Nanobody substitutions against the 10 kDa chaperonin of Actinomycetota

Target, the 10 kDa chaperonin: MLRPLFDQVVIKELEPDRMRKSGLLVPQGTHDLPPNEGIVLAVGDGPPDLPDFKMPVAPGDHVVFPRSAGVWVEIEDERLLVCRVREILGIIEPVRPPDEDAG

Starting nanobody (numbered sequentially, not by an antibody scheme): QVQLVESGGGSVQAGGSLRLSCAASGYIYSIDFMAWFRQAPGKGDERVAVINIKSDQTNYADSVKGRFTISQDNAKNTVYLQMNSLKPEDTALYYCASMDLKNYPNGFTNWGQGTQVTVSS

The predicted pose of the binder on its target:
């Protein structure tokens, strides 16, 4: 329920895939770092002094961002990243499964 | 599992309108996003509209902005795509998808079968 202002974006970081092997979590604070990836939850309206500016990301986009991006906040027990759109490095394009058997 | 069923497709003349529906059922309480995609012959998939179910924020592809509107009816667990001012290039298989970050943190992972939209001149 965080609404970003101006050119800011709210991102939910994806959890690392460290549980698939044994169901045990890697201890907190290790430097076995996953990629900095997340899902855009919300997108601001853009900078107010640039009315023709189009935000290059959308809600639901899967994005890559540097560890130094933005500010981390906790809202309703969720840890969210708020950053400027310029700090996002790229969008990972979704791929529809050929048989739609992904689940 | 989430089941997504599209309806409302069909044939229409250019300039016409259609309204698509995507009804969600099953384990639906953790859905974060619903989106409409389309696949035209010989082209890849294009996300035409997306809605954040929790915040009601929407976004549209440039190719449909101003002509298409995504909306939701929370009581019916249904998302709609109102398509106005249809053009022949809007001809495609339209399908919906859902994203559930709690259970499937890989983006859009549940997909419907689709409903065909054909726009003739």
């Amino acid at each position: 329920m965080l609404r970003p202002l101006f050119d800011q974006v709210v991102i939910k970081e994806l959890e690392p895939d460290r549980m698939r092997k044994s169901g045990l979590l890697v201890p907190q604070g290790t430097h076995d770092l996953p990629p900095n990836e997340g899902i855009v939850l919300a997108v601001g309206d853009g900078p107010p002094d640039l009315p023709d500016f189009k935000m290059p990301v959308a809600p639901g986009d899967h994005v890559v961002f540097p560890r130094s991006a933005g500010v981390w906040v906790e809202i309703e027990d969720e840890r969210l990243l708020v950053c400027r759109v310029r700090e996002i490095l790229g969008i990972i394009e979704p791929v529809r499964p050929p048989d739609e058997d992904a689940g | 599992q989430v089941q997504l069923v599209e309806s409302g497709g069909g044939s229409v003349q250019a300039g016409g309108s259609l309204r698509l529906s995507c009804a969600a059922s099953g384990y639906i309480y953790s859905i974060d996003f619903m989106a409409w995609f389309r696949q035209a012959p010989g082209k890849g998939d294009e996300r035409v509209a997306v809605i954040n179910i929790k915040s009601d924020q929407t976004n549209y592809a440039d190719s449909v902005k101003g002509r298409f509107t995504i909306s939701q009816d929370n009581a019916k667990n249904t998302v709609y795509l109102q398509m106005n001012s249809l053009k022949p290039e809007d001809t495609a298989l339209y399908y919906c998808a859902s994203m559930d970050l709690k259970n499937y943190p890989n983006g859009f992972t549940n997909w419907g079968q689709g409903t065909q939209v054909t726009v003739s001149s």

All structures and effects here are computed by comparing predicted interfaces, and none is measured.

1. In this binder, F33L with Y104V is predicted to reduce binding. F33 in CDR1 lies against target L41, P59 and G60, whereas Y104 in CDR3 makes no lasting contact. The mutant cannot be placed reliably on the target. Losing the ring at 33 is the more obvious suspect, but the substitutions are not tested separately. The starting design remains the parent sequence.

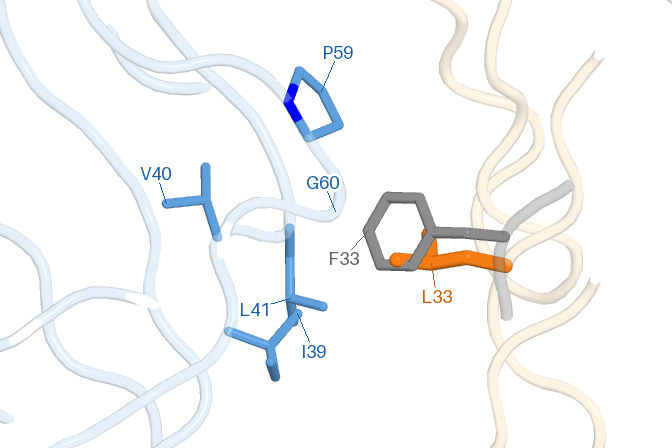
F33L near target L41, P59 and G60, with the old side chain gray, the new one orange and target residues blue. Each close-up shows one of several predicted models, with close polar atoms joined by dashes; the text counts only contacts that most of the models share.

2. If the binder is given N59L, P105K and G107W, it will likely bind the target far worse. N59 in CDR2 rests on target A58 and P59, while P105 and G107 in CDR3 only graze target L14 and I39, respectively. No dependable binding mode emerges. Replacing both a proline and a glycine could reshape CDR3, though that is only an inference. None is kept.

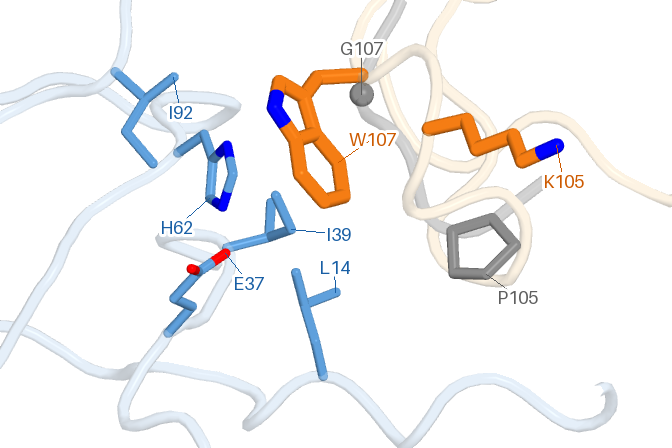
G107W and P105K with target L14, I39 and H62.

3. If G107P and F108W are made, binding to the target is likely to be better. The old CDR3 residues only brush target I39 and G60. Now P107 nestles against target L14, I39 and H62, W108 reaches target P94, and the unchanged Y104 settles onto target L14, P16 and E37. The pair probably adds nonpolar contact while steadying the loop, and this mutant becomes the parent sequence.

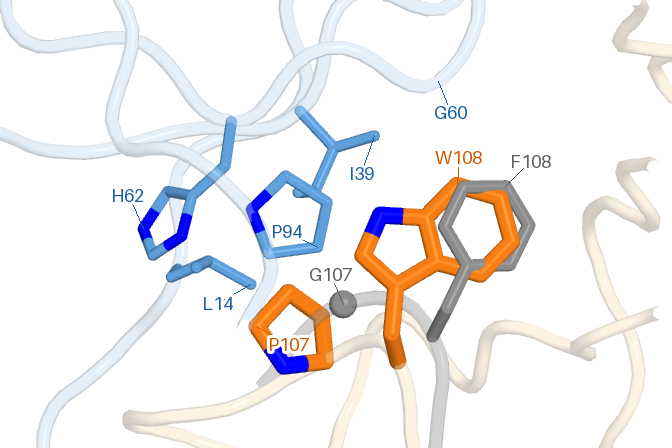
G107P and F108W with target L14, I39, G60, H62 and P94.

4. In this binder, K54R, N59M and P107D together are expected to reduce binding. Position 54 in CDR2 skims target M1 either way, and M59 adds target V43 and V57 to the asparagine's contacts. However, D107 gives up the proline's contacts, the binder shifts, and Y104 leaves target P16 and E37. A carboxylate plausibly suits the greasy L14/I39 surface poorly. The parent sequence stands.

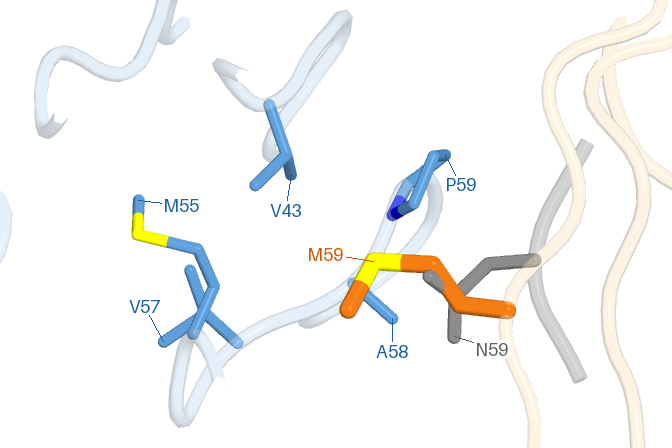
N59M with target V43, V57, A58 and P59.

5. Given F33L, Y104K and W108F, the binder will likely bind the target far worse. All three positions touch the target in the parent sequence: F33 at I39, L41, P59 and G60, Y104 at L14, E15, P16 and E37, and W108 at P94. The mutant has no trustworthy placement, perhaps because so much aromatic surface goes at once. It is discarded.

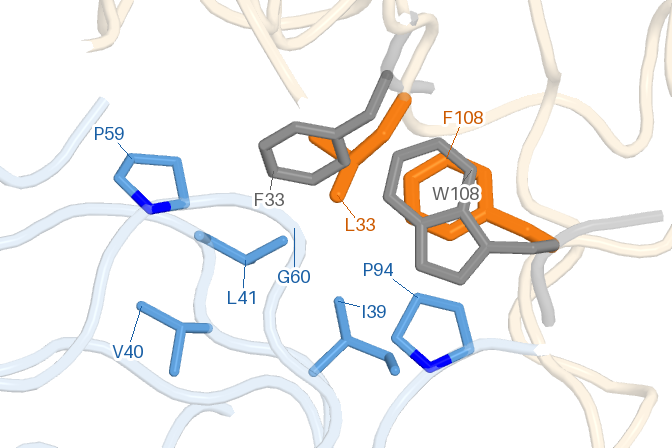
F33L and W108F with target I39, L41, P59, G60 and P94.

6. If N52Y and P105S are made, binding is likely to be comparable. In CDR2, N52 hydrogen-bonds to the backbone of target L41, and tyrosine trades that bond for contact with target M1 and L41. S105 loses only the proline's faint touch on target H62. Neither original residue looks essential, and the parent sequence is unchanged.

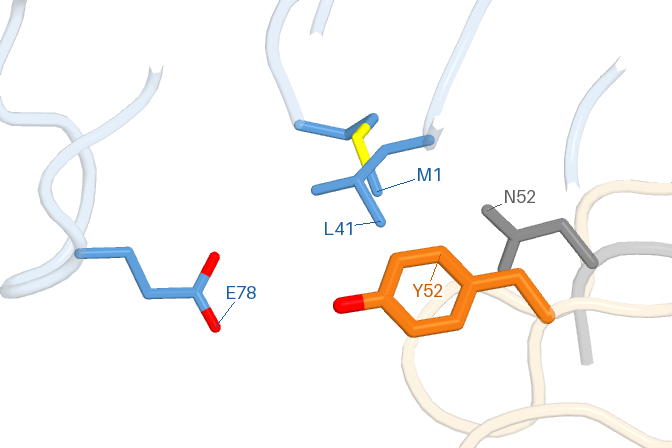
N52Y with target M1, L41 and E78.

7. In this binder, the combination of F33Y, S55A and L101W is predicted to reduce binding. F33 and the CDR3 residue L101 both lean on target I39 and L41, while S55 in CDR2 hardly reaches target M1. The model cannot settle on a complex. An added hydroxyl and a bulky indole may crowd the same hydrophobic patch. All three are dropped.

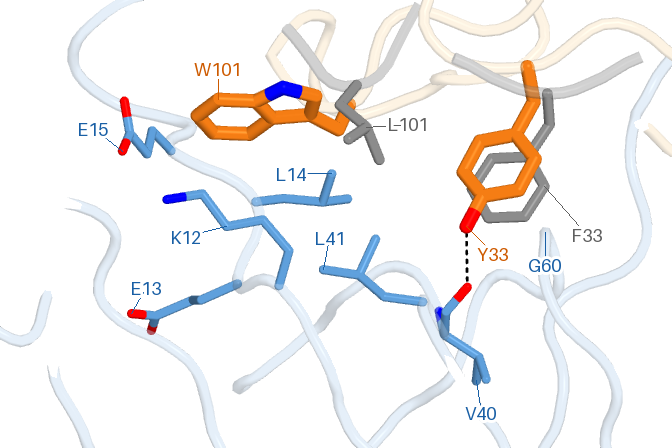
F33Y and L101W with target K12, L14, L41 and G60.

8. With L101S, the binder will likely bind the target no differently. Serine loses the leucine's contact with target L41, keeps I39 and hydrogen-bonds to target K12. Nearby, binder W108 gains a hydrogen bond to the backbone of target G60 as binder M99 leaves that residue. The polar gains may offset the lost packing. The parent sequence keeps L101.

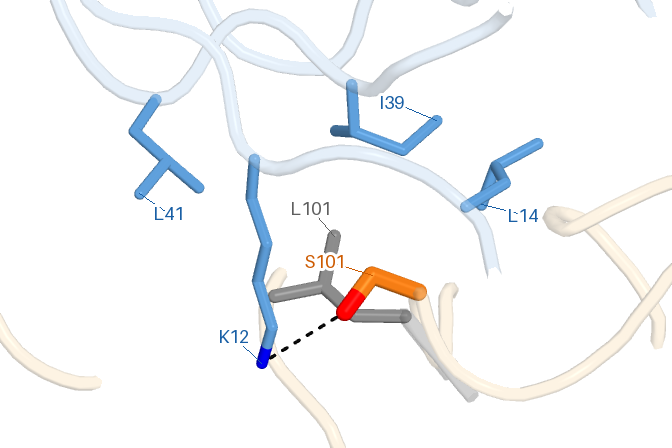
L101S with target K12, I39 and L41.

9. If Y104N is made, binding is likely to be comparable. The tyrosine spreads over target L14, E15, P16 and E37, while asparagine only grazes L14. Since this substitution comes alone, it suggests that a residue can cover plenty of target surface yet contribute little overall. It is not adopted.

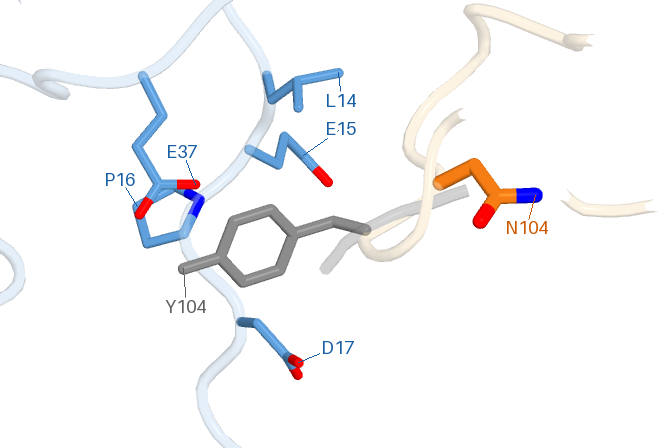
Y104N with target L14, E15, P16 and E37.

10. In this binder, V50D is predicted to reduce binding. V50 in CDR2 sits against target P59, which aspartate scarcely reaches. Binder F33 also loses target I39, and binder N59 loses target A58. A charge beside a nonpolar proline ring is probably costly to shield from water and may unsettle its neighbours. Valine stays.

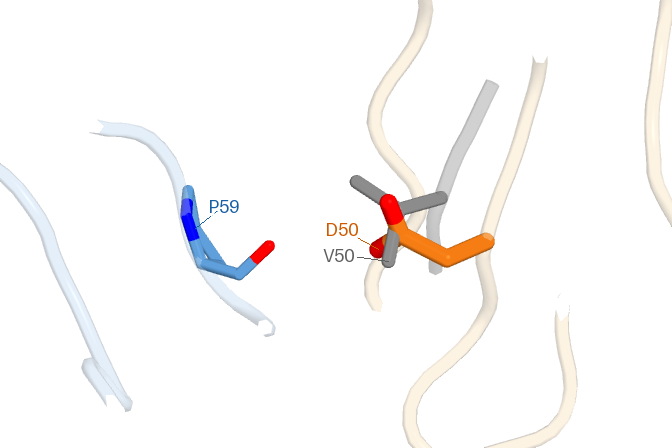
V50D beside target P59.

11. If the binder is given V50L, Y104N and P107F, it will likely bind the target worse. L50 still meets target P59, but N104 disengages and F107 retains only a glancing contact with target H62. The binder shifts, gaining a hydrogen bond from R47 to the target P59 backbone but pulling framework F37 off target P94. Y104N is neutral alone, so suspicion falls on the larger side chains at 50 and 107. The mutant is set aside.

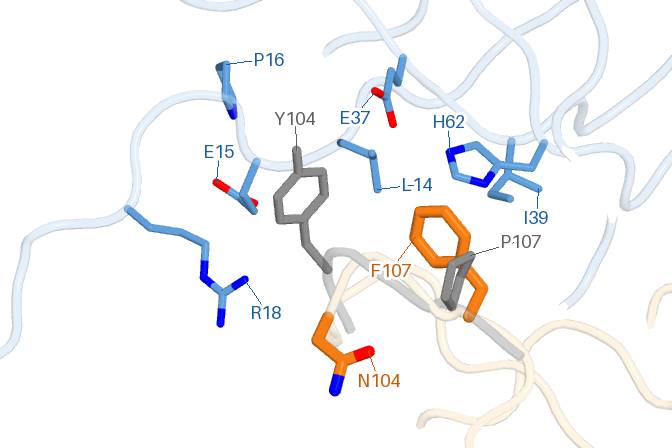
Y104N and P107F with target L14, P16, E37, I39 and H62.

12. If Q57M and Y104R are made, binding is likely to be comparable. In CDR2, M57 replaces the glutamine's hydrogen bond to the target V43 backbone with nonpolar contact. R104 keeps target L14, hydrogen-bonds to the E15 backbone and forms a salt bridge with E37. Binder N106 also bonds to the target V95 backbone. The new polar contacts may merely repay the cost of shedding water, and the parent sequence stands.

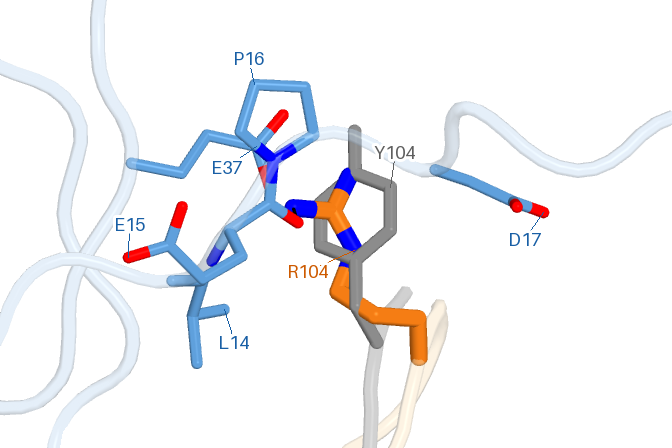
Y104R with target L14, E15 and E37.

13. In this binder, S55T, Q57S and M99L together are predicted to boost binding. T55 loses a marginal contact with target M1, and S57 gives up target A42, V43 and P59. L99 in CDR3 touches target I39 and G60, as methionine does. Meanwhile, binder L101 reaches target K12 and W108 hydrogen-bonds to the target G60 backbone. The less flexible leucine may seat CDR3 better, but no substitution can be credited individually. All three join the parent sequence.

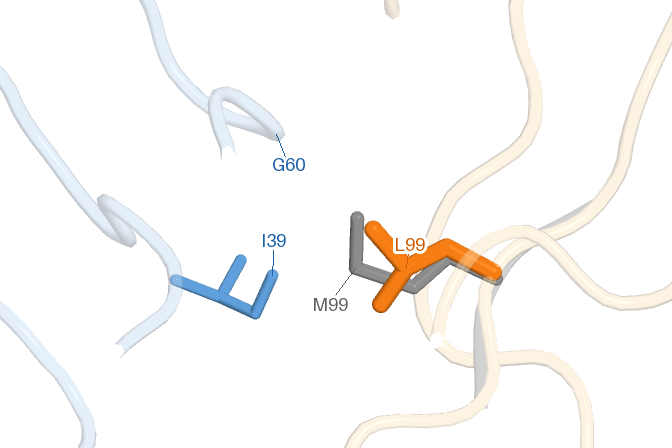
M99L with target I39 and G60.

14. Given T109G, the binder will likely bind the target better. Neither threonine nor glycine at this CDR3 position has a persistent contact with the target, so contacts do not explain the gain. Glycine might permit a backbone shape that suits the neighbouring W108. It is carried forward.

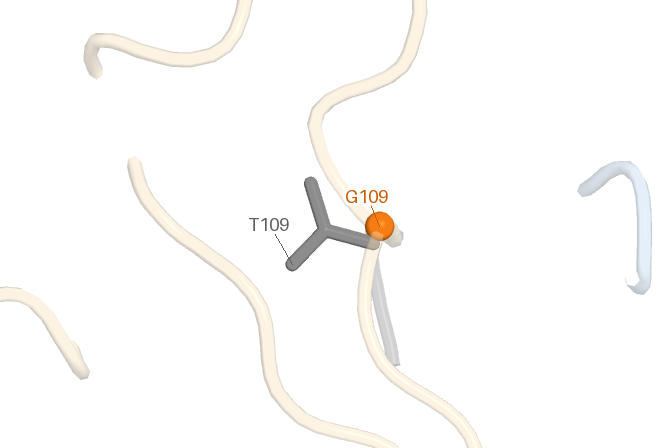
T109G, with no target residue close enough to be drawn.

15. If F33L and W108T are made, binding is likely to be far poorer. F33 covers target L41, P59 and G60, while W108 lies against target G60 and P94 and hydrogen-bonds to the G60 backbone. The mutant's placement becomes uncertain. Both rings meet the same part of the target, and smaller side chains probably cannot fill that space. Both aromatics stay.

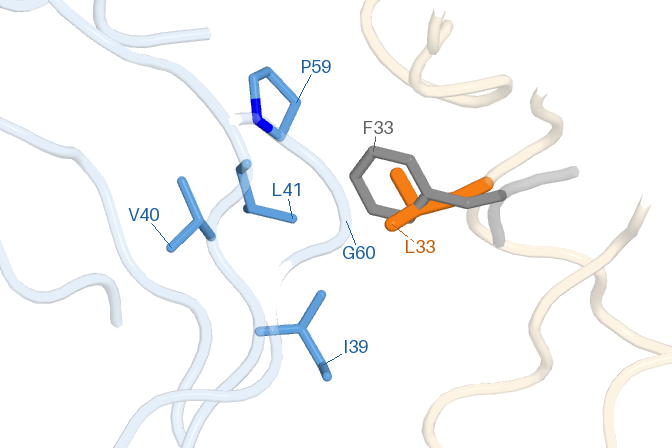
F33L with target I39, L41, P59 and G60.

16. In this binder, V50T, N59H and P107L together are not expected to alter binding. T50 touches target P59 as lightly as valine now does, H59 adds target A58, and L107 preserves the proline's contacts with target L14, I39 and H62. Binder R47 loses a hydrogen bond to the target G60 backbone, and Y104 leaves target P16 and P35. Gains and losses may balance, so the parent sequence is retained.

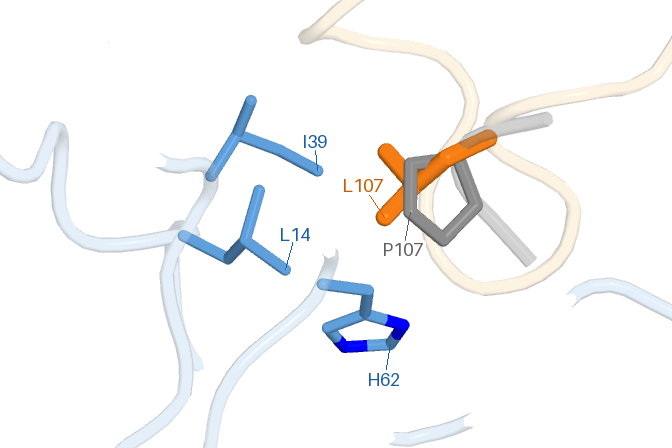
P107L with target L14, I39 and H62.

17. With P107F alone, the binder will likely bind the target worse. Phenylalanine meets the same target residues as proline: L14, I39 and H62. Binder R47 loses its bond to target G60 and Y104 leaves target P35, but those losses also occur in the neutral mutant 16, so they are not a full explanation. The aromatic ring may simply fit less well than an aliphatic side chain. Proline stays.

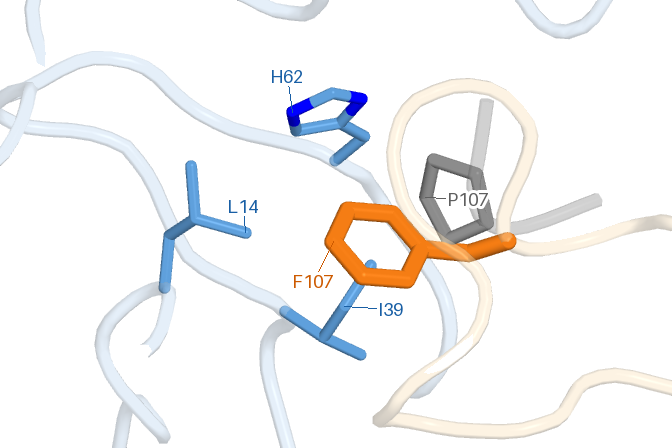
P107F with target L14, I39 and H62.

18. If F33Y, P105F and P107G are made, binding is likely to be far poorer. P105 only skims target H62, but F33 and P107 together cover target L14, I39, L41, P59, G60 and H62. No credible complex is obtained. Removing both prolines may loosen CDR3, and the hydroxyl at 33 may be hard to accommodate. None is retained.

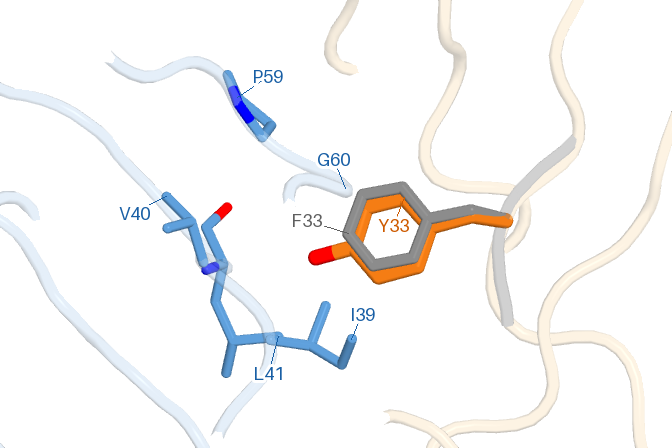
F33Y near target L41, P59 and G60, with the mutant laid onto the earlier design's pose.

19. In this binder, N52L, T58P and L101I together are predicted to boost binding. N52 has no regular partner in this parent sequence, and leucine lightly touches target M1 and L41. Position 58 in CDR2 stays off the target, and I101 keeps the leucine's contacts with target K12 and I39. Binder F33 regains target I39 and binder K54 forms a salt bridge with target E78, although Y104 leaves target E37. The benefit may be indirect, perhaps through CDR2 shape. All three are kept.

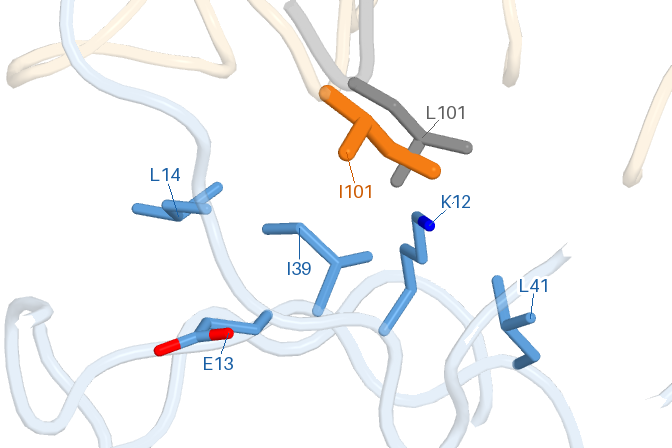
L101I with target K12, I39 and L41.

Mutant 19 is the best design overall, with a confidently modelled interface and far better predicted binding than the start. It carries N52L, S55T, Q57S, T58P, M99L, L101I, G107P, F108W and T109G.

Final sequence: QVQLVESGGGSVQAGGSLRLSCAASGYIYSIDFMAWFRQAPGKGDERVAVILIKTDSPNYADSVKGRFTISQDNAKNTVYLQMNSLKPEDTALYYCASLDIKNYPNPWGNWGQGTQVTVSS

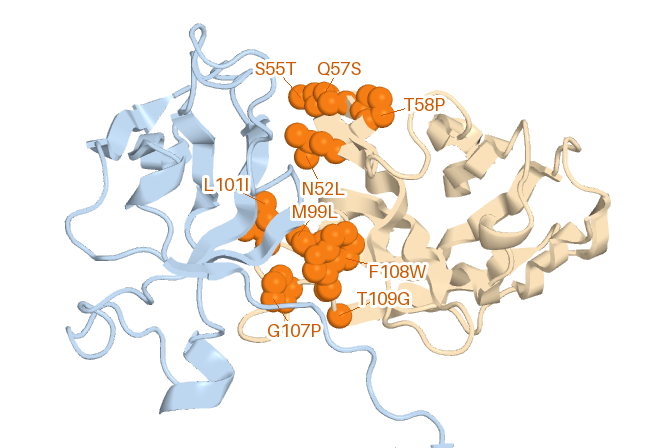
The final complex, with the target pale blue, the binder pale orange and side chains that differ from the start as orange spheres.

The predictions favor nonpolar coverage of the target surface formed by L14, I39, L41, P59, G60 and P94. On the binder, that means phenylalanine at 33, aliphatic residues at 99 and 101, proline at 107 and tryptophan at 108, followed by glycine at 109. Position 50 suits a small uncharged side chain, and 107 appears to tolerate leucine. The unchanged framework completes the interface: F37, Y95 and W111 lie along target P94 to P97, while binder R47 and D62 form salt bridges with target D61 and K54, respectively. Binder positions 52, 57 and 104 accept varied chemistry, and 101 also tolerates serine.

The clearest things to avoid are aspartate at 50 and phenylalanine at 107, each unfavorable on its own. Aspartate or glycine at 107, tryptophan at 101 or 107, and smaller residues at 108 are suspect, though only on evidence from combined substitutions. F33 is never changed alone, but every mutant that replaces it loses a reliable binding mode, so the predictions favor leaving it in place.